The starting design was a 65-residue minibinder that laid two helices across the largely helical surface of its target, a tetratricopeptide repeat-containing protein from Pseudomonadota.

Target: MQPPDKGDVQLLIQVGFLAAGRGDVAAALRIFEALAVLRPEQAFAFVGLGSALMNAGRAGEAVQRLQAVSLPPGAEADMLDSFKALALQLAGRHSESRSLLRQLVLRAGSVARSPGARLAARLLGEASDKPPIPAGAAPWRPAPRAVPFS

Starting design: DESEEIREQIKDILKEFFRSPGKDLIEELLSSSSSSDSVLEVLLILAVVDEFVRGVLRLIDSVLR

Here is the predicted structure of the unmutated complex.
Amino acid sequence: MQPPDKGDVQLLIQVGFLAAGRGDVAAALRIFEALAVLRPEQAFAFVGLGSALMNAGRAGEAVQRLQAVSLPPGAEADMLDSFKALALQLAGRHSESRSLLRQLVLRAGSVARSPGARLAARLLGEASDKPPIPAGAAPWRPAPRAVPFS
Amino acid sequence: DESEEIREQIKDILKEFFRSPGKDLIEELLSSSSSSDSVLEVLLILAVVDEFVRGVLRLIDSVLR
Repeated sequence: MQPPDKGDVQLLIQVGFLAAGRGDVAAALRIFEALAVLRPEQAFAFVGLGSALMNAGRAGEAVQRLQAVSLPPGAEADMLDSFKALALQLAGRHSESRSLLRQLVLRAGSVARSPGARLAARLLGEASDKPPIPAGAAPWRPAPRAVPFS
Repeated sequence: DESEEIREQIKDILKEFFRSPGKDLIEELLSSSSSSDSVLEVLLILAVVDEFVRGVLRLIDSVLR
């Protein structure tokens, strides 16, 4: 059996993104499951299906589908986690979403490196009414100078 | 105003990422000697990704409201 050519894959990507934007879950599921087989280390298919579910008001299912995916550490996993955090927000699971975003930003180190880590930083700032408090930051303690008492 | 700047930054991040699956095909079409058909195909690809990104931005806006 011949593999699909570049034109066939590109057509599936276009129809998949169109279905996801419309919230057509049945079409998005079929298309993005096929794309996930063809591009198993790229997040776009899983995120596309998650977006279709979210657009259809099925954020809890989007969380389940995105949590079931395992990608190697890297830029693709970062984007997957950012969309998982978005789905968690839409499902009303705000503490879980904020925790995931914080973990993602911390593990990225330099926030500017991956698109997913950059997105997470923006969502963390937008998703909270409070300024972020650096979690587990080691507070410096100046060594006090001993003052003798007379 | 700061919210609008953050939304524009998010839009640019999403476009960068979601144009990536077709990047090699887009580059091949743009380097082709074929003229109007290649350009129209590239424009269609980019337009569909842009509409998808707008849909994601609406999801993000609904969370931030």

On the binder's first helix, Ile10 and Ile13 met target Leu119, while Phe17 and Phe18 lay against target Phe44 and its neighbours. On the second, Phe52 sat by target Phe17 and Ser51, and Leu59 and Val63 reached target Leu90. All structures and effects here were computed by comparing predicted complexes, and none was measured. Each mutant was built on the best design so far, called the parent sequence.

## Mutant 1

The first mutant combined Ser3Asp, Phe17Thr, Leu44Arg and Phe52Met, and the predicted verdict was strongly destabilizing for binding. No reliable pose emerged. Binder Phe17 and Phe52 had both rested on largely nonpolar patches, so losing their rings was a plausible cause.

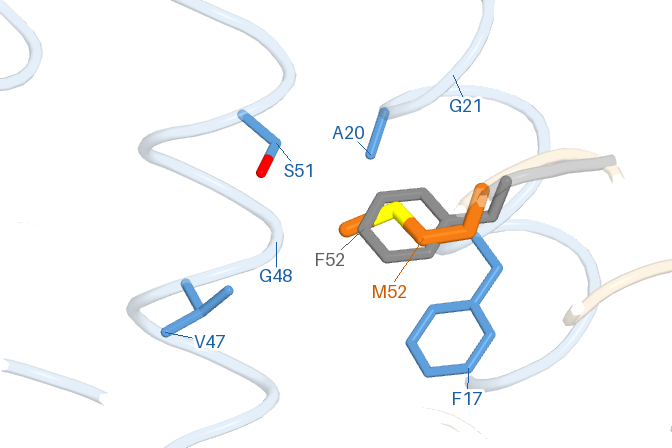
Phe52Met near target Phe17, Ala20 and Ser51, with the old side chain gray, the new one orange and target residues blue. Throughout, dashed lines are the polar contacts of just the one model drawn; some don't hold up in repeat predictions, and the text doesn't count them.

## Mutant 2

Ile13Asp and Leu64Tyr rendered the binder far less sticky toward the target in the model. Binder Asp13 formed a salt bridge with target Arg118 but gave up target Leu119, and binder Glu16 lost its own bridge to that arginine. Binder Tyr64 added contacts with target Leu123 and Ala127. Placing a charge beside a hydrophobic patch may have outweighed those gains.

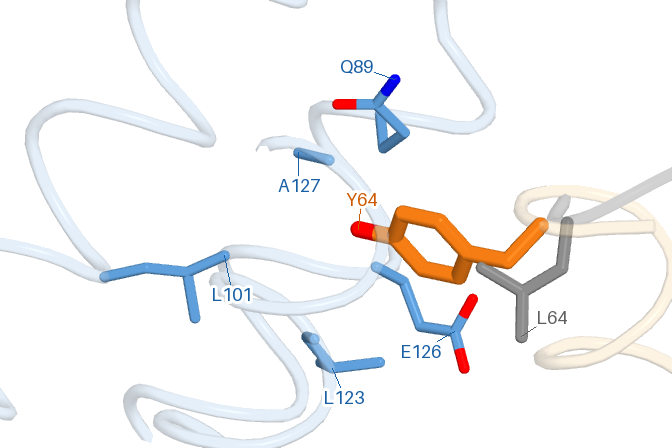
Leu64Tyr beside target Leu123, Glu126 and Ala127.

## Mutant 3

Next to be assessed was the mutant with Gln9Glu, Ser20Gly, Pro21Lys and Val39Ala, whose predicted binding was weaker than that of the parent sequence. Binder Glu9 and Lys21 formed salt bridges with target Arg122 and Glu76, respectively, but position 21 left target Ile13 and the pose shifted. Binder positions 20 and 39 made no lasting contact before or after. The contacts did not clearly explain the loss.

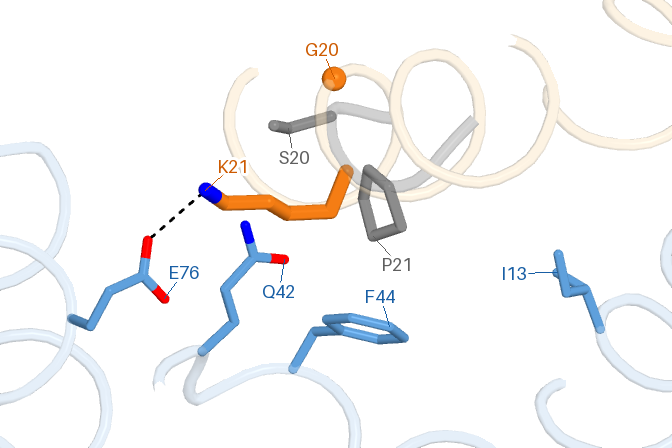
Pro21Lys and Ser20Gly near target Ile13, Phe44 and Glu76.

## Mutant 4

When the binder took on Gly22Met and Ser62Thr, the result was a predicted improvement in binding. Binder Gly22 had offered no side chain, whereas methionine reached target Ile13, Gln14 and Phe17. Binder Thr62 settled against target Leu90, which serine had only grazed, and the backbone of binder Pro21 gained a hydrogen bond to target Gln10. Both mutations probably buried more nonpolar surface, and both were carried into the new parent sequence.

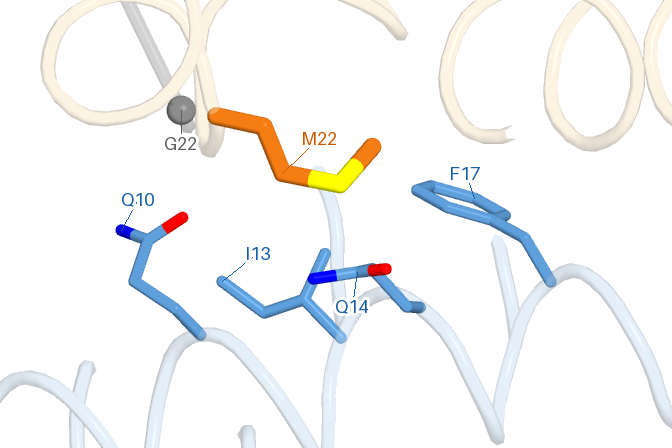
Gly22Met among target Gln10, Ile13, Gln14 and Phe17.

## Mutant 5

With Val48Glu and Thr62Asp, the modelled bond with the target was much weaker than in the parent sequence. Binder Val48 had touched target Phe17 and Leu18, but glutamate exchanged the ring for target Gln14. Binder Asp62 hardly reached target Leu90, and the pose moved. Carboxylates are costly to pull out of water, and these nonpolar surfaces likely offered little in return.

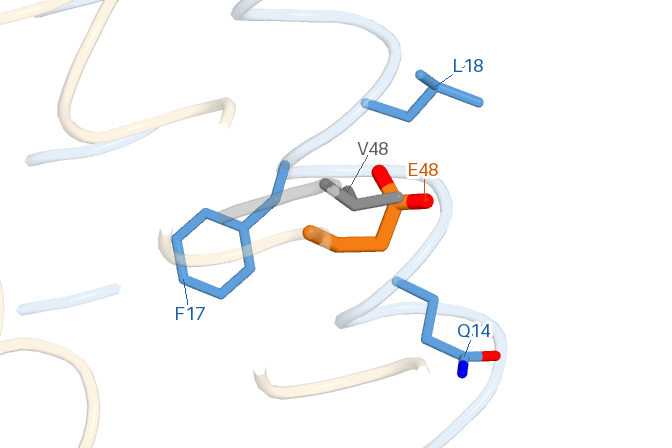
Val48Glu beside target Gln14, Phe17 and Leu18.

## Mutant 6

For Phe17Gly with Phe18Leu, the computed verdict was severely destabilizing. Binder Phe17 had covered target Ala43, Phe44 and Met79, and binder Phe18 had met target Phe17, Val47 and Phe83. Their replacements only skimmed the surface and the binder shifted, suggesting that the smaller residues left this hydrophobic area underfilled.

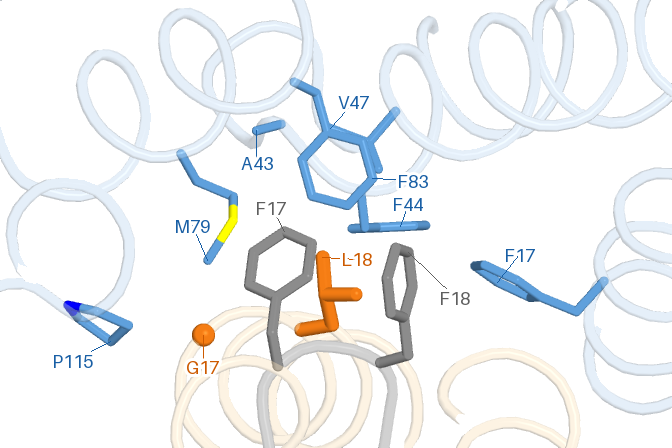
Phe18Leu and Phe17Gly near target Phe44, Val47, Met79 and Phe83.

## Mutant 7

Glu2Asp, Ile10Leu, Phe17Met and Val49Ala left the binder predicted to be much less sticky. The model could not place it with confidence. Methionine kept binder position 17 hydrophobic but lacked the rigid ring, and leucine reshaped a side chain that had met target Leu119. Either may have mattered.

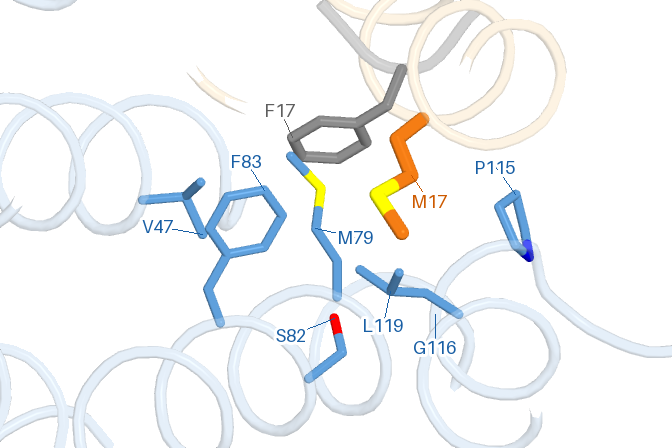
Phe17Met near target Met79, Phe83 and Pro115.

## Mutant 8

The mutant carrying Ile6Arg, Ile10Leu, Phe18Trp and Ile45Leu had predicted binding far below that of the parent sequence. Binder Arg6 paired with target Glu126, but Leu10 lost target Leu119 and Leu45 drew back from target Gln14. Binder Trp18 traded target Phe83 for Phe44. Shape, as well as hydrophobicity, seemed to count at these sites.

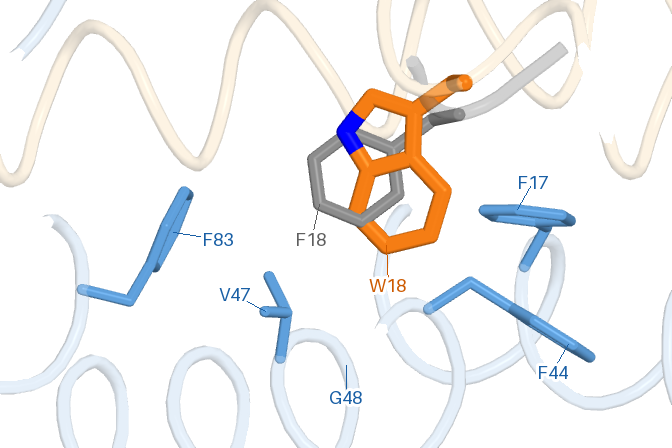
Phe18Trp among target Phe17, Phe44, Val47 and Phe83.

## Mutant 9

Introducing Val48Ala and Leu59Gln brought a large predicted loss of binding. No dependable complex was found. Alanine shortened a side chain that had reached target Phe17 and Leu18, while glutamine put a polar amide where leucine had met target Met54 and Leu90. Both could have weakened the second helix's hold.

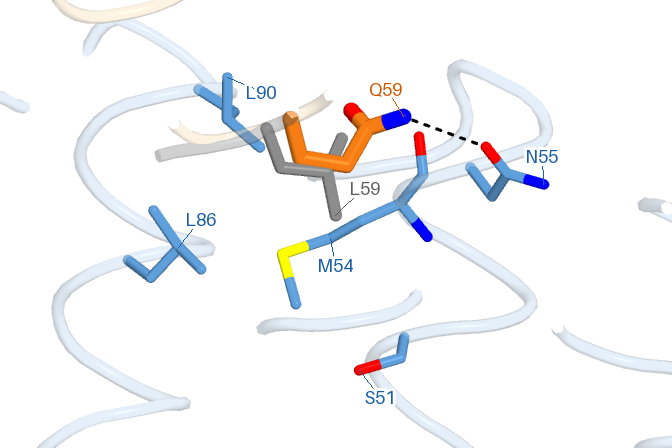
Leu59Gln near target Met54, Asn55 and Leu90.

## Mutant 10

In the mutant with Phe18Met, Ile45Asn, Glu51Leu and Leu59Ser, the predicted bond was far weaker than in the parent sequence. Its placement was uncertain, leaving no new contacts to read. It had lost an aromatic ring and turned two hydrophobic contact residues polar, which probably eroded the interface on both helices.

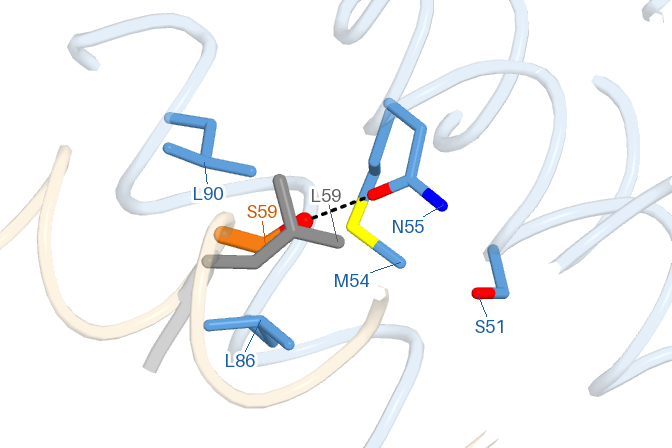
Leu59Ser near target Met54, Leu86 and Leu90.

## Mutant 11

Glu2Asn, Ile10Trp, Ile45Ser and Phe52Ser were together predicted to be highly destabilizing for binding. This mutant also lacked a trustworthy pose. The serines removed nonpolar bulk that had faced target Gln14 and Phe17, and tryptophan may have crowded target Leu119 and Arg122.

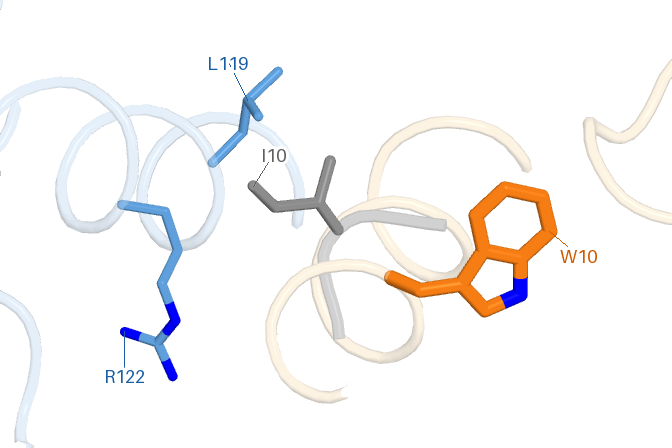
Ile10Trp, overlaid on the parent sequence's pose, beside target Leu119 and Arg122.

## Mutant 12

Leu25Ile and Phe52Trp made the modelled binder considerably less sticky. Binder Ile25 moved from target Gln10 to Ile13. Binder Trp52 hydrogen-bonded to target Ser51 and reached target Val47 and Phe83, but binder Phe18 lost those same two residues. In this setting, the larger ring may have taken over a neighbour's contacts more than it added new ones.

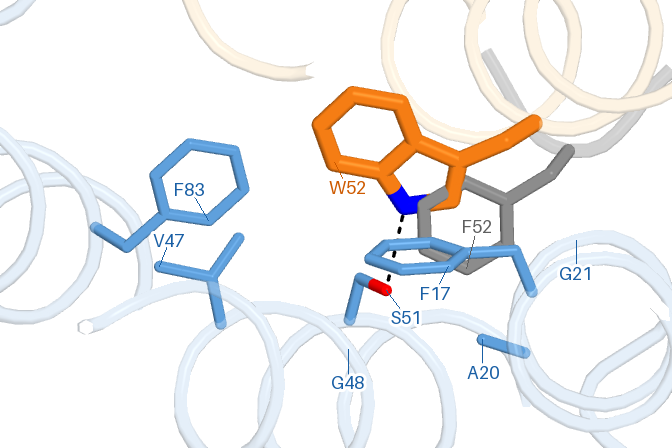
Phe52Trp among target Phe17, Val47, Ser51 and Phe83.

## Mutant 13

For the mutant with Pro21Ile and Ile45Arg, computed binding was much weaker than that of the parent sequence. The model settled on no credible arrangement. Binder Pro21 had nestled against target Ile13 and Phe44, and binder Ile45 against target Gln14. A long, charged arginine may have fitted poorly, though the proline's replacement could also have contributed.

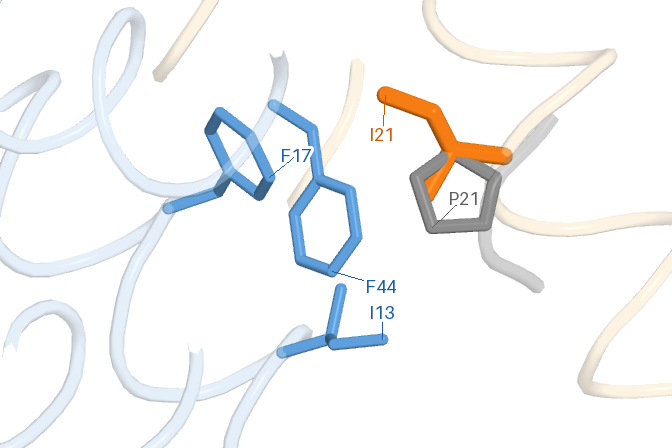
Pro21Ile near target Ile13, Phe17 and Phe44.

## Mutant 14

Adopting Pro21Ala and Val56Thr resulted in a predicted loss of binding. Binder Ala21 kept target Phe44 but lost target Ile13 and the backbone hydrogen bond to target Gln10. Binder Thr56 still touched target Phe83, perhaps less comfortably given its hydroxyl group.

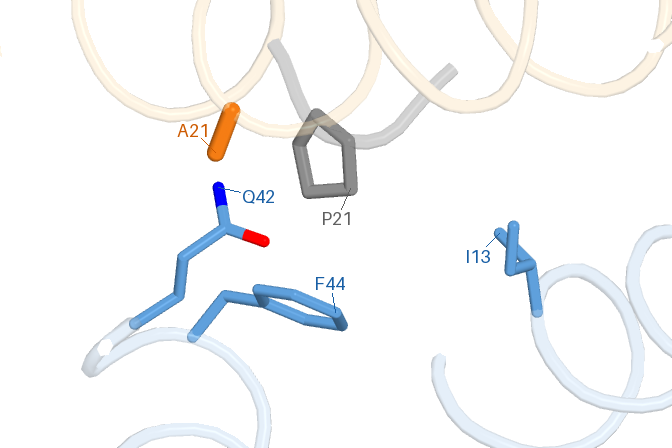
Pro21Ala near target Ile13, Gln42 and Phe44.

## Mutant 15

With Pro21Lys, Leu30Phe, Leu44Lys and Phe52Trp, the predicted bond with the target was stronger than in the parent sequence. In a shifted pose, binder Lys21 formed a salt bridge with target Glu76, Phe30 gained contact with target Lys6, and Lys44 brushed target Gln10 and Gln14. Binder Trp52 again hydrogen-bonded to target Ser51 and reached target Val47 and Phe83, but this time binder Phe18 touched both as well.

Pro21Lys and Phe52Trp had each appeared in a mutant predicted to be weaker, so their value may have depended on the accompanying mutations and the new pose. All four were carried into the new parent sequence.

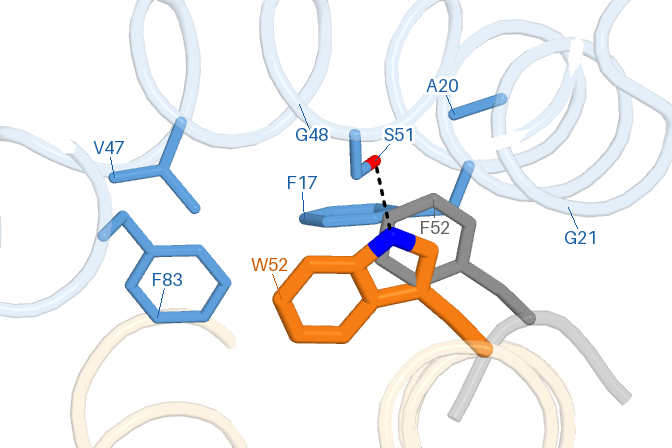
Phe52Trp beside target Phe17, Val47, Ser51 and Phe83.

## Mutant 16

The predicted verdict on Gln9Glu with Asp37Thr was roughly neutral for binding, and the parent sequence was kept. Binder position 9 exchanged a hydrogen bond with target Arg122 for a salt bridge, while position 37 stayed clear of the target. Water competes for exposed charges, which may explain why the bridge brought no evident gain.

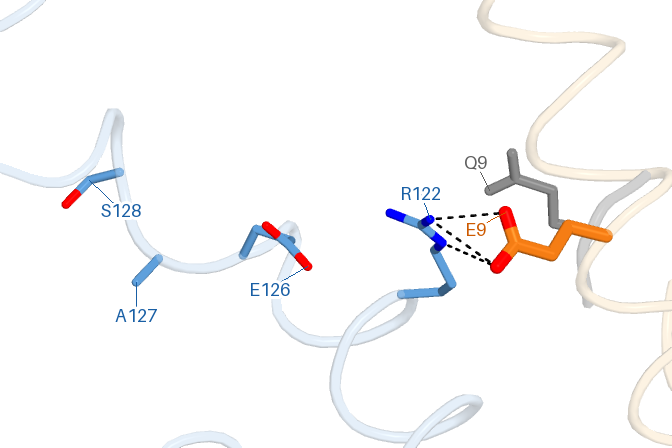
Gln9Glu near target Arg122 and Glu126.

## Mutant 17

Glu27Lys and Leu59Gln rendered the binder far less sticky in the prediction. Binder position 27 had no stable contact in either form. Binder Gln59 hydrogen-bonded to target Asn55 but lost target Met54 and Leu90. As with the earlier polar replacements here, the leucine's hydrophobic contact was probably missed.

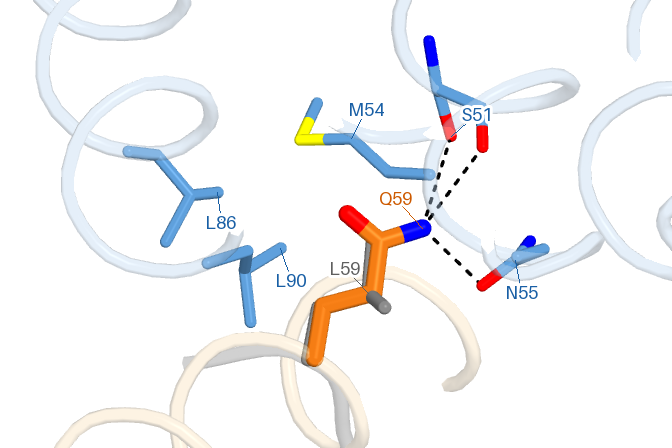
Leu59Gln beside target Met54, Asn55 and Leu90.

## Mutant 18

The mutant with Ile10Leu, Phe17Met, Lys21Arg and Ile45Met showed far weaker computed binding than the parent sequence. It could not be positioned reliably. Each mutation preserved charge or hydrophobicity, yet each reshaped a contacting side chain, and Ile10Leu and Phe17Met had also shared in the large predicted loss of mutant 7.

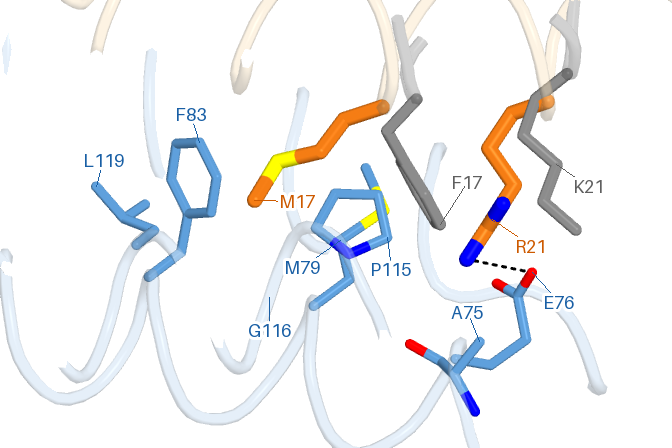
Phe17Met and Lys21Arg near target Glu76, Met79 and Pro115.

## The resulting design

The best design overall was mutant 15, which differed from the start by Pro21Lys, Gly22Met, Leu30Phe, Leu44Lys, Phe52Trp and Ser62Thr. It was predicted to bind far better than the starting design, with a confidently modelled interface.

Final design: DESEEIREQIKDILKEFFRSKMKDLIEELFSSSSSSDSVLEVLKILAVVDEWVRGVLRLIDTVLR

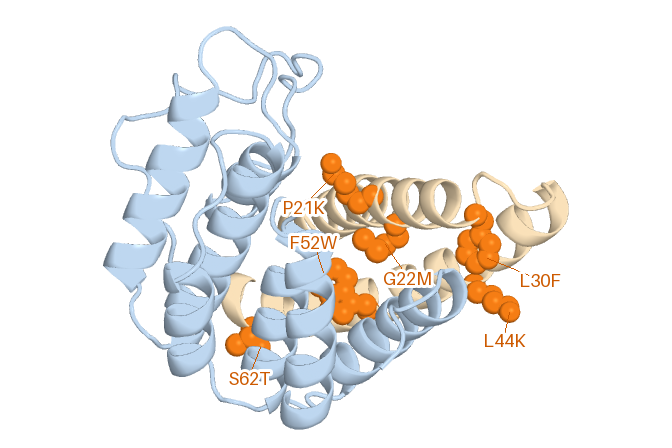
The whole final complex, with the target pale blue, the binder pale orange and the side chains that differ from the start as orange spheres.

## What the predictions favored

The predictions favored a broad, closely fitted hydrophobic face, although mutations always came in groups and single preferences remain inferences. On the binder's first helix, that meant isoleucines at 10 and 13 against target Leu119, phenylalanines at 17 and 18 over target Met79 and its surroundings, and methionine at 22 by target Phe17 and Phe44. On the second, it meant Ile45 by target Ile13 and Gln14, Val48 by target Leu18, a large aromatic at 52 between target Phe17 and Phe83, and Leu59 against target Met54 and Leu90.

Charges suited the rim, where binder Glu16, Lys21 and Glu28 paired with target Arg118, Glu76 and Arg39, but a new salt bridge did not guarantee a predicted gain. The predictions argued against polar or charged residues at binder positions 13, 45, 48 and 59, against giving up the rings at 17, 18 and 52, and against assuming that similar side chains were interchangeable at 10 and 45.